Scientist: The target is GhoS, an endoribonuclease antitoxin from Escherichia coli O157:H7: MEGKNKFNTYVVSFDYPSSYSSVFLRLRSLMYDMNFSSIVADEYGIPRQLNENSFAITTSLAASEIEDLIRLKCLDLPDIDFDLNIMTVDDYFRQFYK

The starting design is a 74-residue minibinder: SPYDGMTIDELARAVRRLLDRIDDNPNVARHLKAQVEWLRQQQPYRDPASIRKELEQLYDLAVEILEAQERARQ

Computed backbone of the complex, before any changes:
Amino acid sequence: MEGKNKFNTYVVSFDYPSSYSSVFLRLRSLMYDMNFSSIVADEYGIPRQLNENSFAITTSLAASEIEDLIRLKCLDLPDIDFDLNIMTVDDYFRQFYK
Amino acid sequence: SPYDGMTIDELARAVRRLLDRIDDNPNVARHLKAQVEWLRQQQPYRDPASIRKELEQLYDLAVEILEAQERARQ
């Protein structure tokens, strides 16, 4: 599969009601078990801590495949409803620089 | 296991050496190098086994990326 040779770094951001704060620790644990991290490099290579609802991963998966993986893994959580935003790390930083 | 017997500092250096060989995706290499350095800085604050696990994961990822890079050149 030709797509398996291309890697990107993505930032995944969760949007969910604040009333789910007790589930958040389990969510973070699941994300780290999937090799997500809490930091990205900016354009100068300096590590920056992502906010608590955001996680980074480097993978050959497409963004839709990343979402499918996350939603499958999150079936173990209590019934929570969340939205996901997935963008490349370059697009993530670009949104702050017009 | 390629990282058996390494200290955290030795493992971080080994991962960094692999990441330095990534040519085809410099943005990915930059982000992974930052992650390695962040983990090294976490040593006074985090459980060493947790840091080691993340570095081992980064080692395996770096190998996967380099293997993909080699395949693309053949």
């Amino acid at each position: 599969m030709e797509g398996k040779n291309k890697f990107n770094t993505y930032v995944v951001s969760f949007d969910y009601p604040s009333s789910y704060s007790s589930v958040f620790l389990r969510l973070r644990s699941l994300m780290y078990d999937m090799n997500f991290s809490s930091i990205v490099a900016d354009e100068y290579g300096i590590p920056r801590q992502l906010n608590e609802n955001s996680f980074a991963i480097t993978t050959s998966l497409a963004a839709s495949e990343i979402e499918d993986l996350i939603r499958l893994k999150c079936l173990d959580l209590p019934d929570i409803d969340f939205d996901l935003n997935i963008m490349t790390v370059d697009d993530y930083f670009r949104q702050f620089y017009k | 296991s390629p990282y058996d017997g390494m200290t955290i500092d030795e493992l971080a250096r080994a991962v960094r050496r692999l990441l330095d060989r990534i040519d085809d995706n410099p943005n990915v290499a930059r982000h992974l190098k930052a992650q390695v350095e962040w983990l090294r800085q976490q040593q006074p604050y985090r459980d060493p086994a947790s840091i080691r696990k993340e570095l081992e994961q980064l080692y395996d990822l770096a190998v996967e990326i380099l293997e993909a890079q080699e395949r693309a050149r053949q």

How does it sit?

Colleague: Every structure and binding effect here is a computational prediction, not a measurement. On the binder's second helix, Val28 lies against the target's Phe7, Asn8 and Thr58, and Leu32 also meets Thr58. Binder His31 hydrogen-bonds to the backbone of target Ala41, while binder Gln35 and Trp38 rest on target Ile39. From the third helix, Leu61, Glu64 and Ile65 gather around target Phe7. This design is our reference until a candidate beats it.

Scientist: What verdict would you give R16E?

Colleague: Neutral; predicted binding is flat. The mutation reverses a charge on the binder's first helix, but neither arginine nor glutamate keeps contact with GhoS, which probably explains the indifference. Arg16 stays.

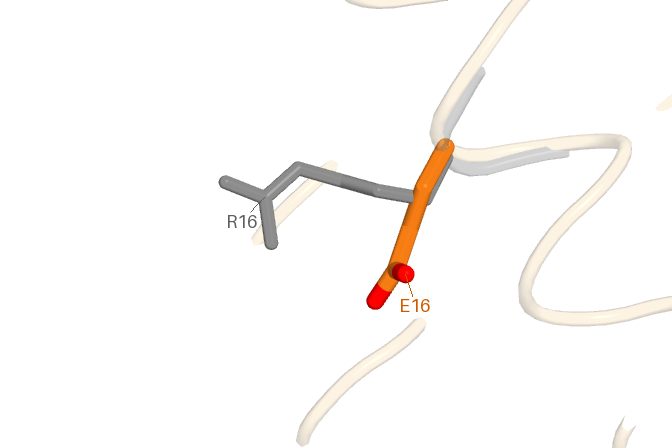
R16E, with the old side chain gray and the new one orange; target residues, blue in close-ups, are too distant to appear. Here and below, any dashes link polar atoms that lie close in one sampled model; the text goes by what most predictions agree on, which may be fewer bonds.

Scientist: Would you keep Q35L or drop it?

Colleague: Keep it; predicted binding improves slightly. On the second helix, glutamine touched target Ile39, and leucine reaches both Ile39 and Val40. A nonpolar side chain plausibly suits this hydrophobic stretch of strand, although binder Leu32 and Ala34 lose contacts. This becomes the reference.

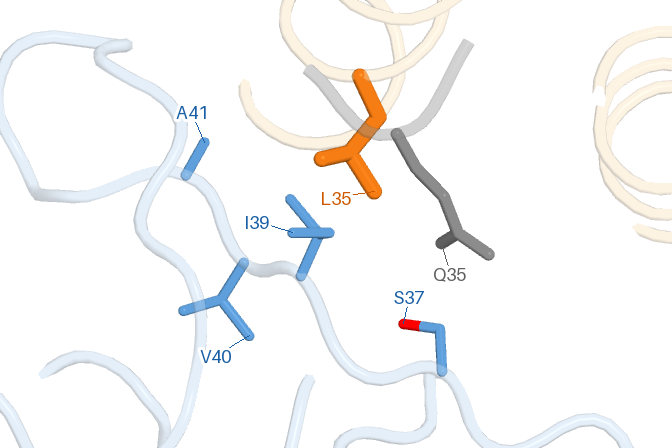
Q35L beside target Ser37, Ile39, Val40 and Ala41.

Scientist: Before I put H31Q on the order sheet, does it hurt binding?

Colleague: No, it's predicted to help. Like histidine, glutamine touches target Thr9 and Ala41 and hydrogen-bonds to the Ala41 backbone, but it trades target Val40 for Val89. Binder Leu32 also regains target Thr58. The flexible amide may supply the same bond with an easier fit. The reference now carries Leu35 and Gln31.

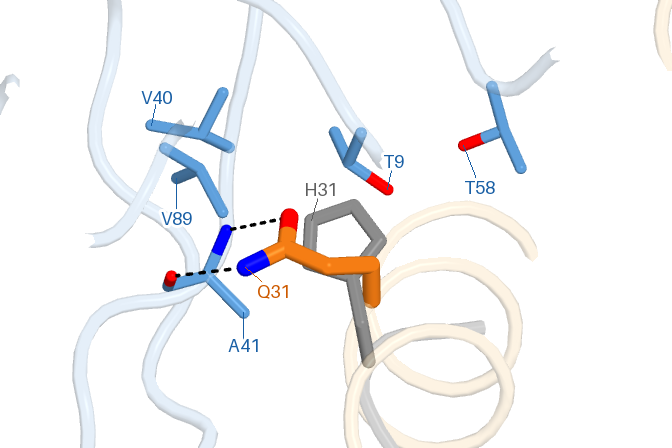
H31Q among target Thr9, Val40, Ala41 and Val89.

Scientist: How would you judge Q31Y?

Colleague: Very unfavourable; computed binding falls sharply. Tyrosine still touches target Thr9, Ala41 and Val89, but its hydrogen bond goes to target Asp90, and the one to the Ala41 backbone disappears. Binder Leu32 and Leu35 lose contacts too. The new bond apparently cannot make up for those losses, so Gln31 stays.

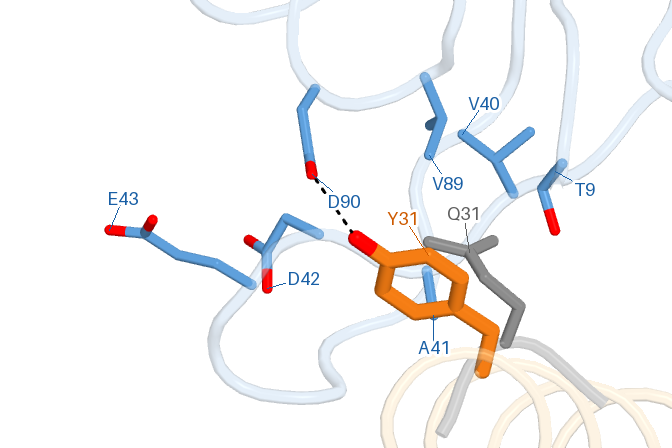
Q31Y with target Thr9, Ala41, Val89 and Asp90.

Scientist: Is W38A one to keep or drop?

Colleague: Either way; modelled binding hardly shifts. Alanine at this second-helix position still meets target Ile39 and Pro47, as tryptophan did. That suggests the large ring adds little overall, though contacts also rearrange elsewhere. The reference keeps Trp38.

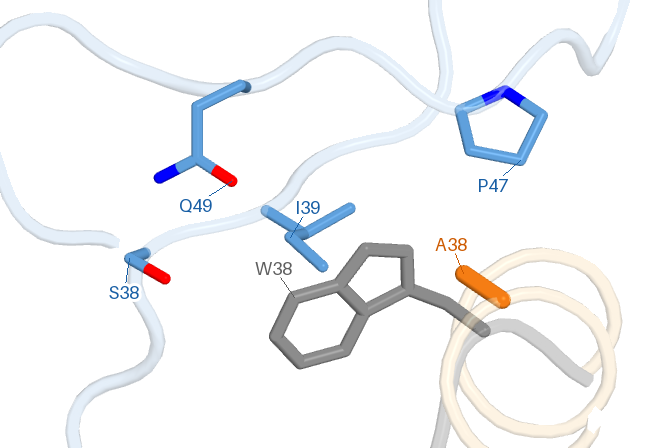
W38A near target Ser38, Ile39, Pro47 and Gln49.

Scientist: If I order A34G, will binding suffer?

Colleague: No, it's essentially neutral in the prediction. Binder Ala34 only grazes target Ile39, Ala41 and Gly45, and glycine is similarly loose beside Ala41, Gly45 and Pro47. There seems to be little packing to lose. Glycine generally destabilises helices, but no penalty is evident here. Ala34 stays.

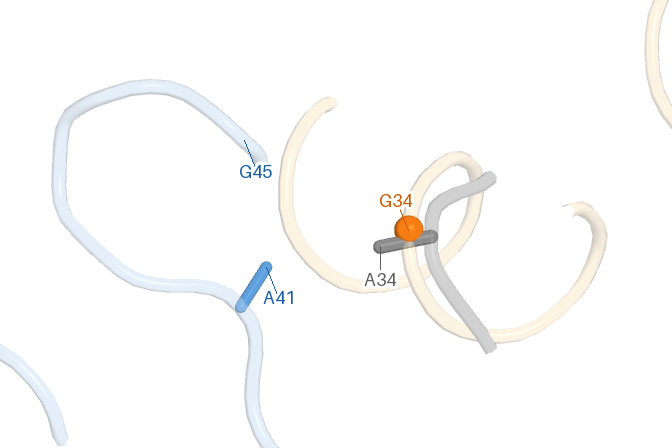
A34G beside target Ala41 and Gly45.

Scientist: What's your verdict on L61Y?

Colleague: Unfavourable; predicted binding goes down a long way. On the third helix, leucine rested against target Thr58. Tyrosine keeps that contact and adds hydrogen bonds to the backbone of target Thr58 and Thr59, yet binder Val28, Gln31 and Leu32 each lose a contact. The larger ring may disturb the neighbouring helix's fit by more than its bonds repay. Leu61 stays.

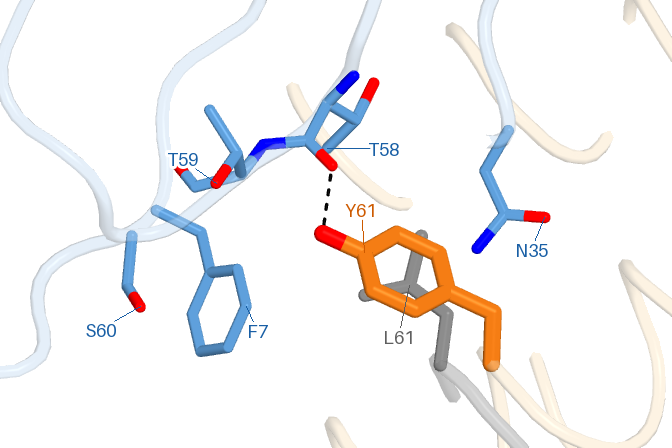
L61Y with target Phe7, Thr58, Thr59 and Ser60.

Scientist: Would you hold on to V28N?

Colleague: It makes little difference; expected binding is level. Asparagine preserves valine's contacts with target Phe7, Asn8 and Thr58, adding hydrogen bonds to the Phe7 and Thr9 backbone and the Thr9 side chain. An amide must shed water to make such bonds, which may cancel the benefit. The reference retains Val28.

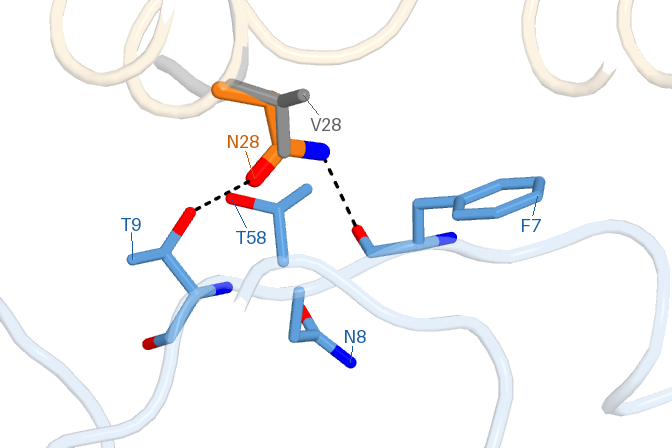
V28N among target Phe7, Asn8, Thr9 and Thr58.

Scientist: Before W38H goes on the order sheet, does it cost any binding?

Colleague: No, the prediction is about the same. Histidine's smaller, more polar ring lies against target Ile39 and Pro47, just as tryptophan's did. Together with the alanine candidate, this suggests a position tolerant of different sizes. The reference is unchanged.

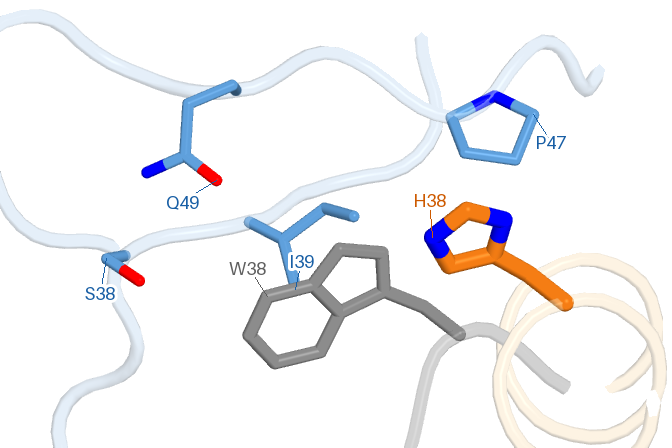
W38H near target Ser38, Ile39, Pro47 and Gln49.

Scientist: How do you rate L32Y for binding?

Colleague: Strongly unfavourable in the model. Leucine sat against target Thr58 from the second helix. Tyrosine touches and hydrogen-bonds to that threonine, but the binder shifts, and its Val28 loses target Asn8 and Thr58. I infer that the ring is too bulky for the original seating. Leu32 stays.

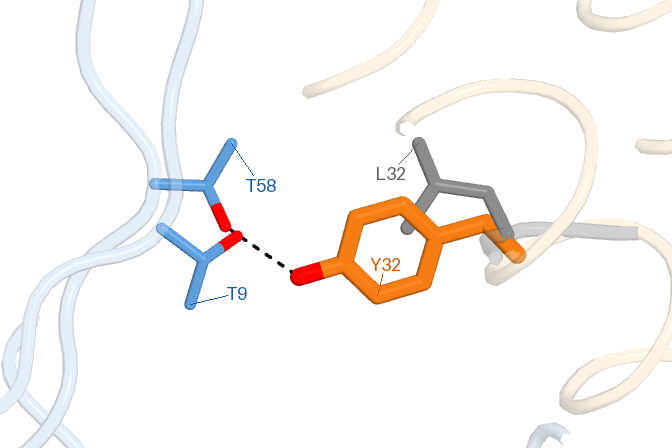
L32Y with target Thr9 and Thr58, the old binder overlaid on the new pose.

Scientist: Keep or drop Q31F?

Colleague: Drop it; predicted binding suffers badly. Phenylalanine contacts target Thr9, Val40 and Ala41, but gives up Val89, and its side chain cannot hydrogen-bond to the Ala41 backbone. Tyrosine lost that bond too, whereas histidine had a ring and made it. That points to the missing bond as a likely cause, with bulk perhaps contributing.

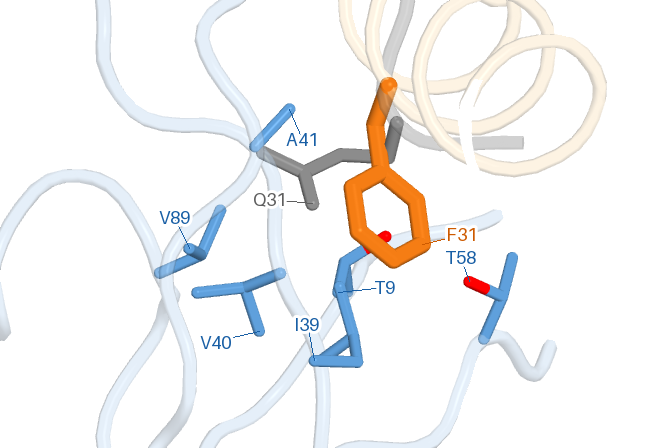
Q31F among target Thr9, Val40, Ala41 and Val89.

Scientist: Would ordering A68R set binding back?

Colleague: No, it's computed to be neutral. On the third helix, alanine touched target Asn5. Arginine instead reaches target Phe7 and hydrogen-bonds to target Ser60 and the Lys4 backbone. These contacts bring no clear gain, perhaps because fixing a long, flexible side chain has its own cost. The mutation isn't carried forward.

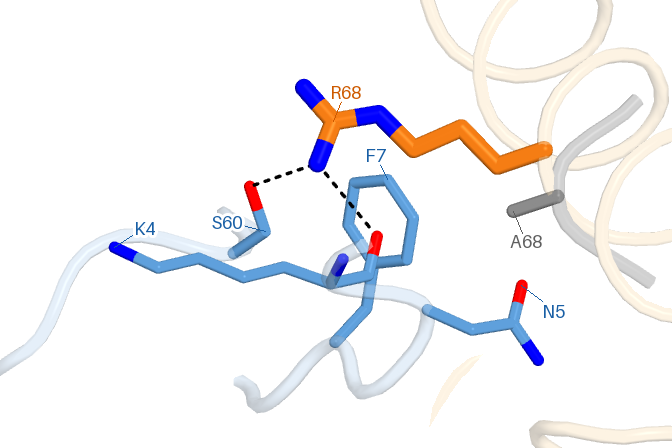
A68R with target Lys4, Asn5, Phe7 and Ser60.

Scientist: What verdict does I51V get?

Colleague: Neutral; modelled binding holds steady. The mutation trims a carbon from a third-helix side chain that has no lasting contact with GhoS in either form. Binder Leu61 and Arg71 pick up contacts elsewhere, without evident benefit. Ile51 stays.

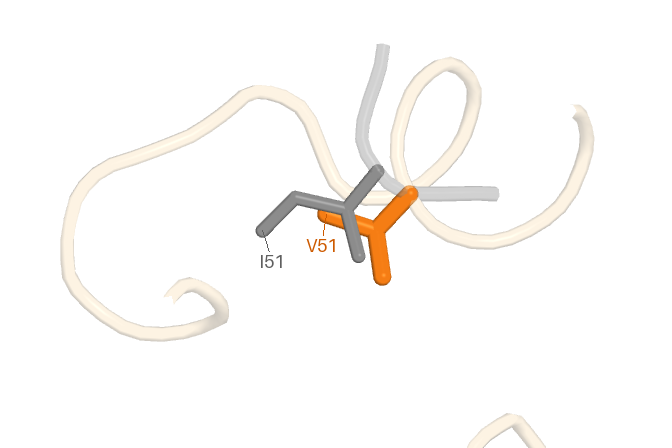
I51V, with no target residue near enough to draw.

Scientist: Would you take R71H or leave it?

Colleague: Either way; predicted binding barely moves. Near the end of the third helix, arginine only brushes target Asn5 in the reference, and histidine has no stable partner. So marginal a contact was probably worth little. The reference keeps Arg71.

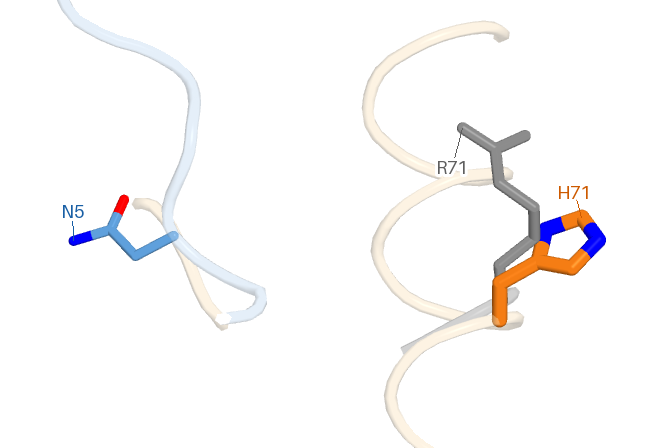
R71H near target Asn5.

Scientist: Before I order A68D, does it hurt binding?

Colleague: No, it's predicted to help slightly. Aspartate exchanges alanine's contact with target Asn5 for one with Phe7, and forms no new salt bridge or hydrogen bond with GhoS. Arginine also reached Phe7 without helping, so the contacts don't explain the gain. This candidate becomes the reference.

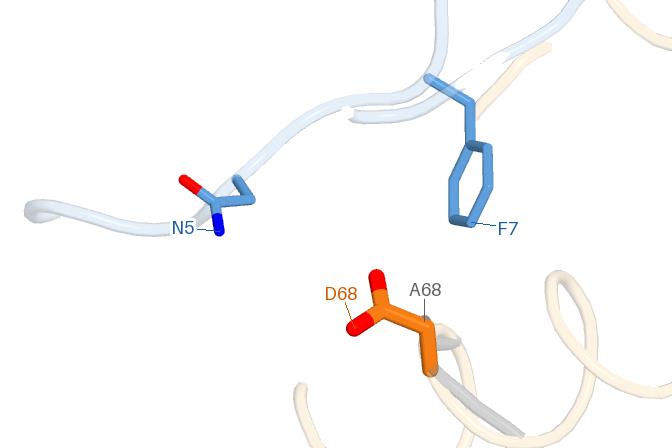
A68D beside target Asn5 and Phe7.

Scientist: And your verdict on Q31K?

Colleague: Unfavourable; computed binding drops steeply. Glutamine's contacts with target Thr9, Ala41 and Val89 vanish, along with the backbone hydrogen bond. The binder adopts a different pose, with lysine against the target's own Asp68 and Leu72. A long, charged side chain probably cannot replace the neutral amide in the original site. Gln31 stays.

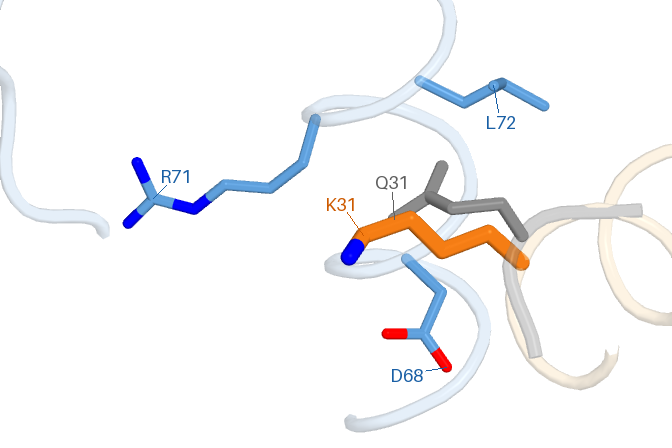
Q31K with target Asp68, Arg71 and Leu72, the old binder overlaid on the new pose.

Scientist: Which design comes out best overall?

Colleague: The one carrying Q35L, H31Q and A68D. Its predicted binding is far better than the starting design's, and its interface is modelled with confidence. Its sequence is: SPYDGMTIDELARAVRRLLDRIDDNPNVARQLKALVEWLRQQQPYRDPASIRKELEQLYDLAVEILEDQERARQ

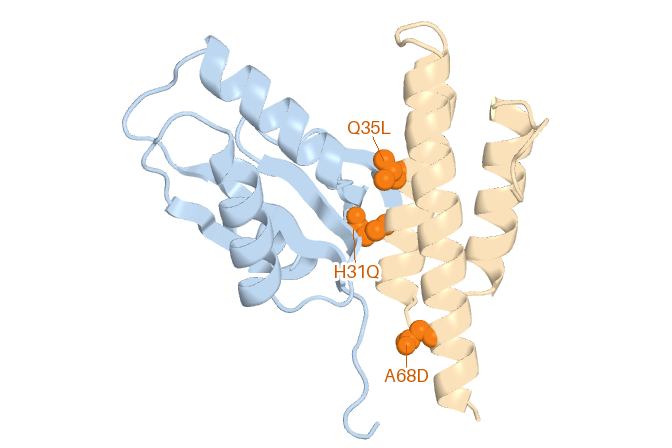
The final complex, with the target pale blue, the binder pale orange, and the Q35L, H31Q and A68D side chains as orange spheres.

Scientist: So what does GhoS want from a binder?

Colleague: The predictions favour two helices covering the target's Phe7, Thr58 and the strand from Ile39 to Ala41. Binder position 31 is especially demanding. Glutamine does best, apparently because it bonds to the target's Ala41 backbone while fitting against Thr9 and Val89. Histidine makes that bond but fares less well, and tyrosine, phenylalanine and lysine lose it and fare far worse.

Leucine is favoured at binder positions 32 and 61, beside target Thr58. There are slight preferences for leucine at binder position 35, against target Ile39, and aspartate at binder position 68, against target Phe7. The binder's position 28 accepts valine or asparagine, and its positions 16, 34, 38, 51 and 71 tolerate the mutations tried.

The predictions argue against giving up the bond to target Ala41, or crowding target Thr58 with tyrosine. Extra hydrogen bonds alone bring no predicted gain here, so preserving the close fit of the second helix looks the better priority.